# Fitting a minibinder to a gamma carbonic anhydrase family protein

How does a helical binder grip a surface built largely from strands and loops? This site, on a gamma carbonic anhydrase family protein from Deferribacterales, mixes greasy side chains with glycine-rich turns and a few charges. A partner has to cover the nonpolar patches while accommodating the polar backbone between them.

Target sequence: MNNVRKRILKTPETGERVFIASNATVFGDITLCDDVSIWYNVVIRADVERVEIGECSNVQDGTVIHVTKDKYPTIIGKNVTIGHNATLHGCKIKDNVLVGIGAIILDNTVISENTIIAAGTLVPPNKTFPPNSLIMGSPGKVVKTLTGEEIKSITDYAERYVKYKDIYLELKNSGHKF

Starting binder, 74 residues: SLLTKADVESFVNAALDEENRKRILALIDGLSEKQAERLVDLFEEYVKKHPMAVMLPSDEAAAMLEDLIAEAKQ

Co-folded model of the target and the binder:
């Protein structure tokens, strides 16, 4: 219980140019690296384990990120896009991954780099998937290996969101409330 | 086919807003078993060719599904 109290009271660590929407709930043992954006109605609750989100990643509207007490943190790499209304619980998402709208990714699962998780995919606990994959279904399965052009599209999408959140930051720094 | 009808429905439930979801699910429910199998194959082929479809707005995803359903009925 003392570790939970300590994590709840911890001030999230943020890098440069981080955007957090005004109604997002973000608290606990959290690290948000440079150019991360957290969008509206997102809940990130790192009360019983840590959450780390790598640079240039975006967590879109309504997504919930939680952890498993003293066992599974949620670790998100660089250039990751987490689509609307996803649920990430105690998982590791490597670099340059796109998590589709409404996907659910559960404890002790590793999503390797350069991967697309289709909308509505359910990834059960304790799964590890190869890199460069399109994963789809409930339960999630690899349906193809991505091409270099498709992998570049993941990066391009994340970069577009960095530019998009910079607009929000500029307006917020000008005194507008977002 | 690696995907199932349930997998297509999971995509529909996640990607579409309430109005589009209700309409598309009703169209899928109206398919014969053979037509549903064809829809699953067409959907799998489409998402393999267009992996970024996972981020389509609801109206665009619905239109894509309607086209695939119409093709499955042929």
């Amino acid at each position: 219980m003392n570790n939970v109290r300590k994590r709840i009271l911890k001030t999230p660590e943020t890098g440069e140019r981080v955007f957090i929407a005004s109604n997002a709930t973000v608290f606990g043992d959290i690290t948000l690296c440079d150019d991360v954006s957290i969008w509206y109605n997102v809940v990130i609750r790192a009360d019983v384990e840590r959450v780390e989100i790598g640079e240039c990643s975006n967590v879109q509207d309504g997504t919930v990120i939680h952890v498993t007490k003293d066992k599974y943190p949620t670790i998100i790499g660089k250039n990751v896009t987490i689509g609307h209304n996803a649920t990430l619980h105690g998982c590791k998402i490597k670099d340059n991954v796109l998590v589709g709208i409404g996907a659910i990714i559960l404890d002790n699962t590793v999503i390797s780099e350069n991967t697309i998780i289709a909308a509505g995919t359910l990834v059960p606990p304790n799964k590890t998937f190869p890199p460069n994959s399109l994963i789809m279904g409930s339960p999630g399965k690899v349906v193809k290996t991505l091409t270099g052009e498709e992998i570049k599209s993941i990066t391009d999408y994340a970069e577009r969101y960095v530019k998009y959140k910079d607009i929000y930051l500029e307006l917020k720094n000008s005194g507008h409330k977002f | 086919s690696l995907l199932t009808k349930a997998d297509v429905e999971s995509f529909v439930n996640a990607a579409l807003d309430e109005e589009n979801r209700k309409r598309i699910l009703a169209l899928i429910d109206g398919l014969s078993e053979k037509q549903a199998e064809r829809l699953v194959d067409l959907f799998e082929e489409y998402v393999k060719k267009h992996p970024m479809a996972v981020m389509l707005p609801s109206d665009e995803a619905a239109a894509m599904l309607e086209d695939l359903i119409a093709e499955a009925k042929q």

All structures and binding effects here are computed, and none has been measured. In each round, a script mutates the running best. Mutations always refer to the binder.

## Round 1: L2I

L2I is expected to help. In the binder's N-terminal loop, leucine touches only target V143, whereas isoleucine also reaches K141. Branching closer to the backbone may suit this stretch of target strand. I2 joins the running best.

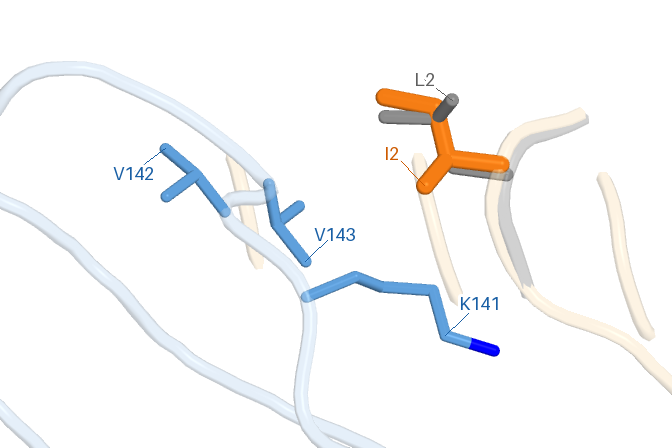
L2I beside target K141, V142 and V143, with the old side chain in gray, the new one in orange and target residues in blue. Dashes in these pictures mark polar contacts in a single prediction; the text counts only contacts that most of the models share.

## Round 2: P51M

Predicted binding is weaker with P51M. Proline, in binder helix 4, rests against target L146 and E150; methionine trades L146 for I116. Binder F11 gains target M136, but binder M52 loses L98 and S153, and M55 loses G100. The longer side chain may push its neighbors out of place, and P51 stays.

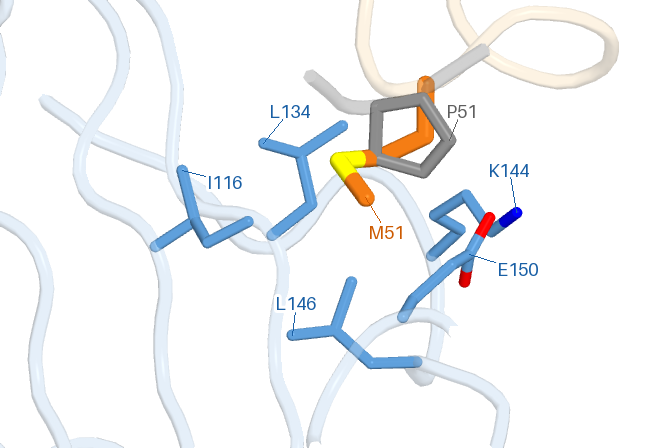
P51M with target I116, L134, L146 and E150.

## Round 3: F11M and P51H

Together, F11M and P51H bring a large predicted loss. In helix 1, methionine only grazes target A119, which phenylalanine covers. Histidine exchanges target L146 for I116 and hydrogen-bonds to S153, while binder A14 loses A119 and M52 loses S153. The new bond evidently cannot rescue the pair, though the blame cannot be divided. Neither mutation is kept.

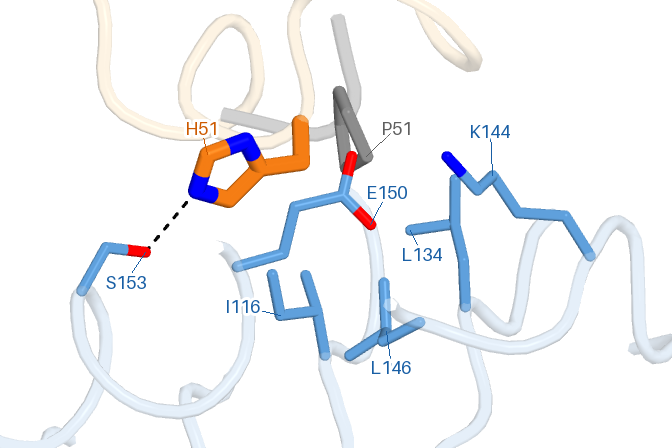
P51H with target I116, L146, E150 and S153.

## Round 4: F11L

F11L is expected to hurt. Leucine merely brushes target A119 and M136, giving up the ring's firm contact with A119. Like methionine, it is hydrophobic, so the reach and flat face of phenylalanine probably matter. F11 remains.

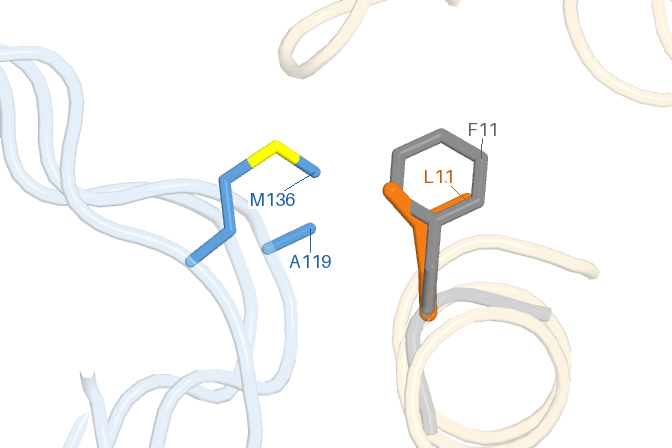
F11L near target A119 and M136.

## Round 5: M52Y

M52Y leaves predicted binding about the same. This helix 4 methionine lies against target L98 and S153, while tyrosine meets Y157 instead. One patch of contact seems to substitute for another, and the running best keeps M52.

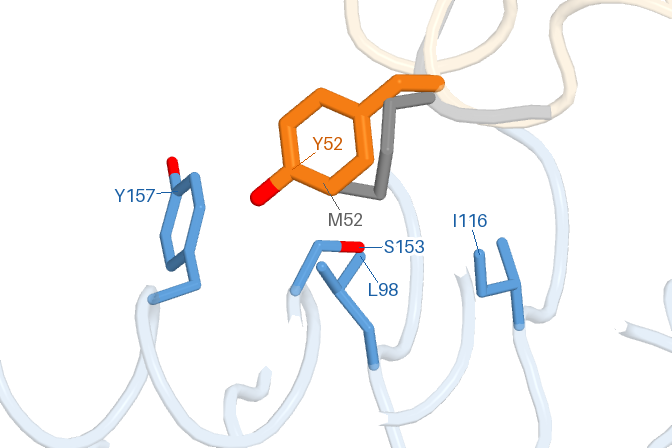
M52Y among target L98, I116, S153 and Y157.

## Round 6: A15M and V54Y

A15M with V54Y is expected to hurt badly. Beforehand, A15 in helix 1 skims target A119, and V54 in helix 4 touches A118 and M136. Afterward, the binder has no reliable predicted placement, so there are no new contacts to interpret. Crowding is plausible, since both side chains grow, but either could be responsible. Both are discarded.

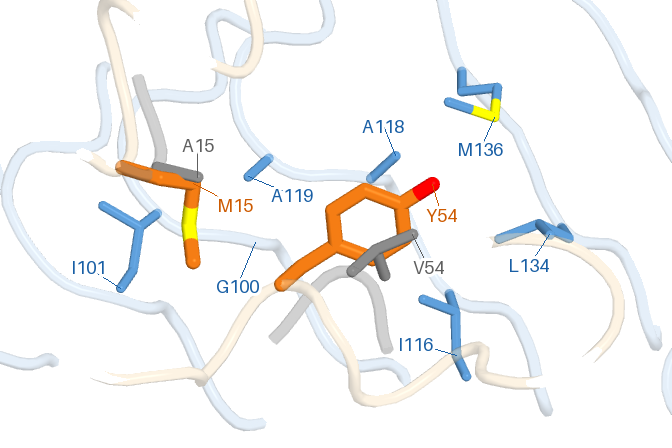
V54Y and A15M, with target A118, A119 and M136.

## Round 7: K48I

Predicted binding hardly moves with K48I. Both residues, in helix 3, contact target V143 and K144 and make a backbone hydrogen bond to K144. That bond does not need lysine's charge, which may explain the tolerance. K48 stays.

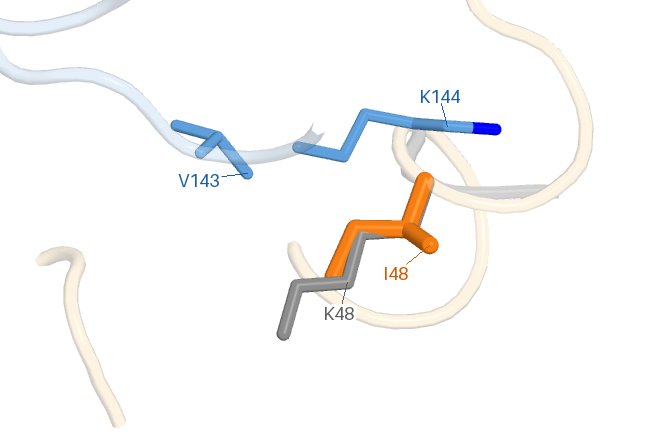
K48I alongside target V143 and K144.

## Round 8: A15G and E44Y

Predicted binding is much weaker with A15G and E44Y. Glycine gives up alanine's faint contact with target A119. In helix 3, tyrosine settles against V143, which glutamate only grazes, but binder K48 loses V143 and M55 loses G100. Glycine may loosen helix 1, or tyrosine may displace its neighbor. The pair is dropped.

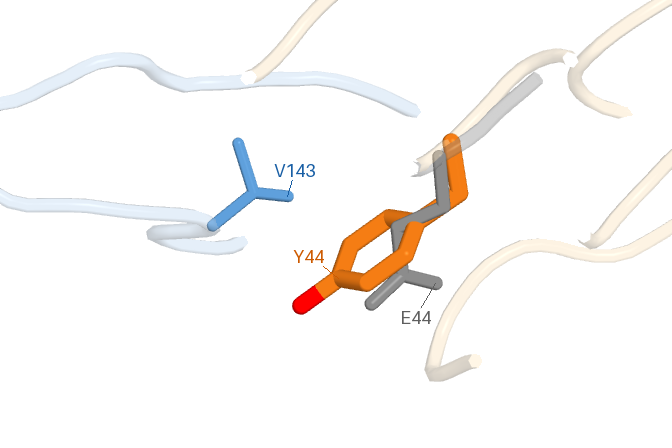
E44Y next to target V143.

## Round 9: F43Y

F43Y gives a predicted loss. Either ring, projecting from helix 3, touches target M136, while binder M55 loses G100 in the mutant. The added hydroxyl may be awkward to accommodate, but the contacts offer no clear explanation. F43 is retained.

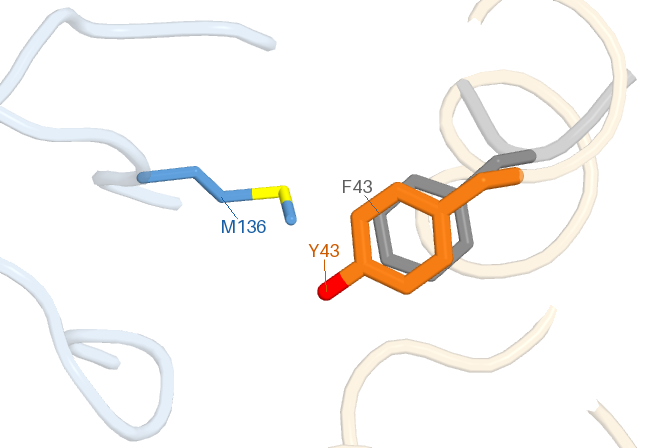
F43Y beside target M136.

## Round 10: S10A and P51A

S10A and P51A together yield a predicted gain. Position 10, in helix 1, stays in only light contact with target G120 and S138. A51 loses L146, keeps E150 and adds a backbone hydrogen bond to it; unlike proline, alanine has a backbone NH to offer. Binder F11 picks up M136, although V47 loses M136 and M52 loses L98.

Alanine favors helices, and its small size may suit position 51, but neither mutation can claim the credit alone. Both enter the running best.

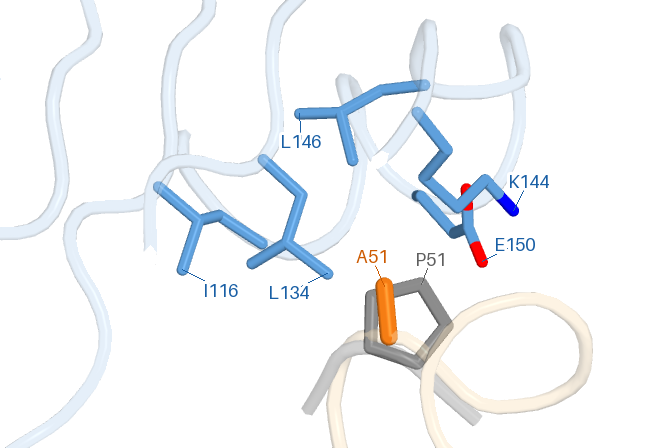
P51A with target L134, L146 and E150.

## Round 11: M55A

Predicted binding becomes much stronger with M55A. Alanine preserves this helix 4 position's contact with target L98 and adds a backbone-to-backbone hydrogen bond with I101. The neighbors rearrange: binder V47 regains M136, M52 regains L98, A51 moves from E150 to L134, and V54 leaves A118 and M136.

Removing bulk probably lets the end of the helix approach the target's loops closely enough for the main chains to pair. A55 is carried forward.

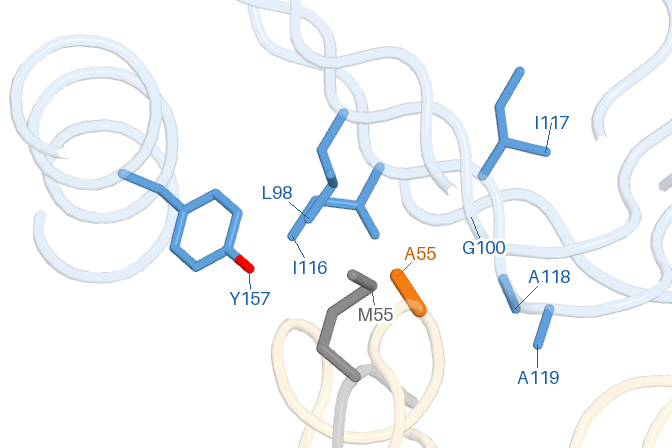
M55A with target L98, G100, A118 and Y157.

## Round 12: L3E

L3E causes a large predicted loss. Leucine, in the N-terminal loop, covers target M136 and V143; glutamate abandons both for a salt bridge with K141. Binder I2 loses K141 and V143, and M52 loses I116, though P57 gains A119. An exposed charge pair appears to be poor compensation for a hydrophobic anchor, so L3 stays.

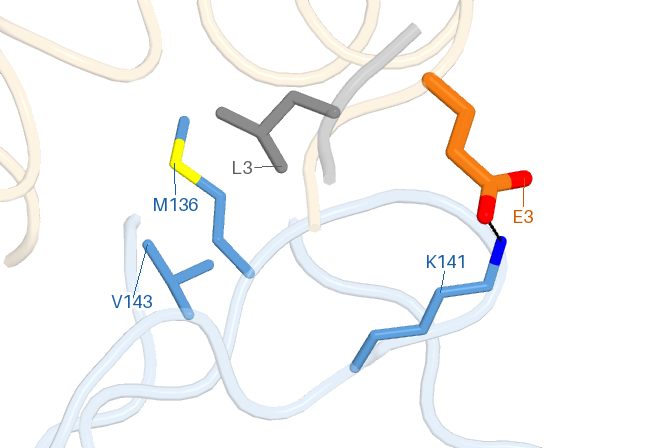
L3E near target M136, K141 and V143.

## Round 13: F43E

F43E makes little predicted difference, even though glutamate keeps only a glancing contact with target M136. Other binder residues also cover M136, perhaps making the ring dispensable. The contacts do not explain why glutamate is tolerated when tyrosine, in the earlier design, is not. The running best keeps F43.

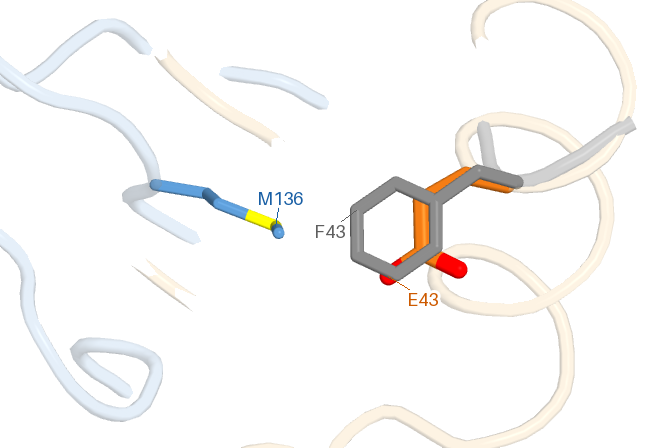
F43E beside target M136.

## Round 14: V47M

V47M is expected to weaken binding sharply. Both side chains reach target M136 from helix 3, but with methionine, binder L3 loses V143, F11 loses M136 and A51 loses L134. A51 now touches E150, and V54 touches I116 and A118. The extra length seems to shift the binder's seating, and V47 is kept.

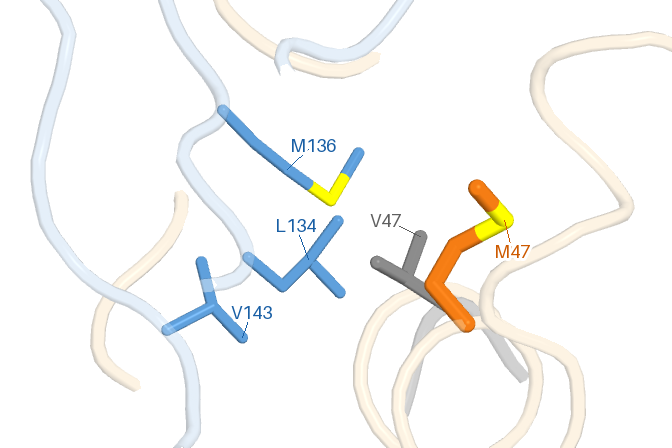
V47M with target L134, M136 and V143.

## Round 15: V54A and A55E

The predicted loss from V54A and A55E is large. Position 54 exchanges its backbone hydrogen bond with target A119 for contact with A118. E55 still touches L98 but loses the backbone bond to I101. Binder A51 slips from L134 to E150, F11 loses M136 and M52 loses I116. A larger, charged residue at 55 could prevent close approach, though V54A may contribute too. Neither is adopted.

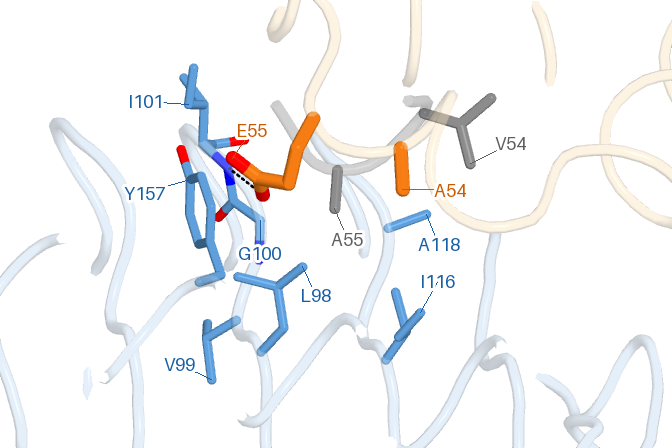
A55E and V54A with target L98, I101 and A118.

## The final design

The best design overall comes from round 11 and carries L2I, S10A, P51A and M55A. Its predicted binding is much stronger than the starting binder's, and its interface is modelled with confidence.

Final sequence: SILTKADVEAFVNAALDEENRKRILALIDGLSEKQAERLVDLFEEYVKKHAMAVALPSDEAAAMLEDLIAEAKQ

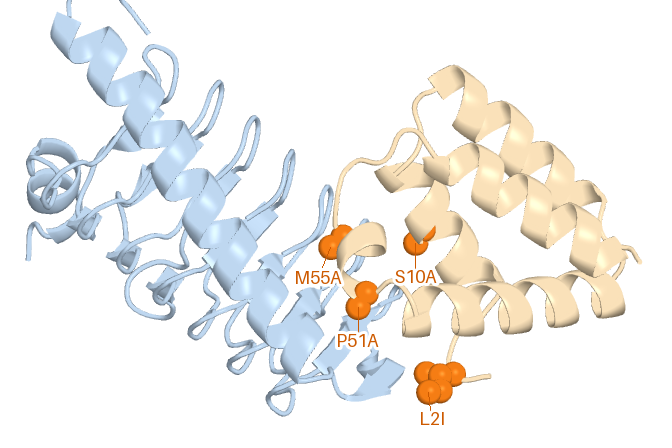
The final complex, with the target in pale blue, the binder in pale orange and side chains that differ from the start as orange spheres.

## What this target wants

The predictions favor hydrophobic cover over target M136 and V143, supplied by isoleucine at binder position 2, leucine at 3 and a compact valine at 47. Phenylalanine at 11 spans target A119 and M136. Binder D7 adds a salt bridge to K141 and a hydrogen bond to the S138 backbone, though no mutation tests its importance.

Around helix 4, the predictions favor small residues and close backbone contact. Alanine at 55 has the clearest support, and alanine at 51 is favored in combination with A10. The main chains of binder V54 and A55 bond to target A119 and I101, while binder M52 spreads across L98, I116, S153, I154 and Y157. Some substitutions are tolerated: glutamate at 43, isoleucine at 48 and, in an earlier design, tyrosine at 52.

The predictions argue against bulk at 47, 51 and 55, against trading L3 for glutamate or F11 for leucine, and against tyrosine at 43. Above all, they favor side chains that let their neighbors stay seated, since a new contact can cost several others nearby.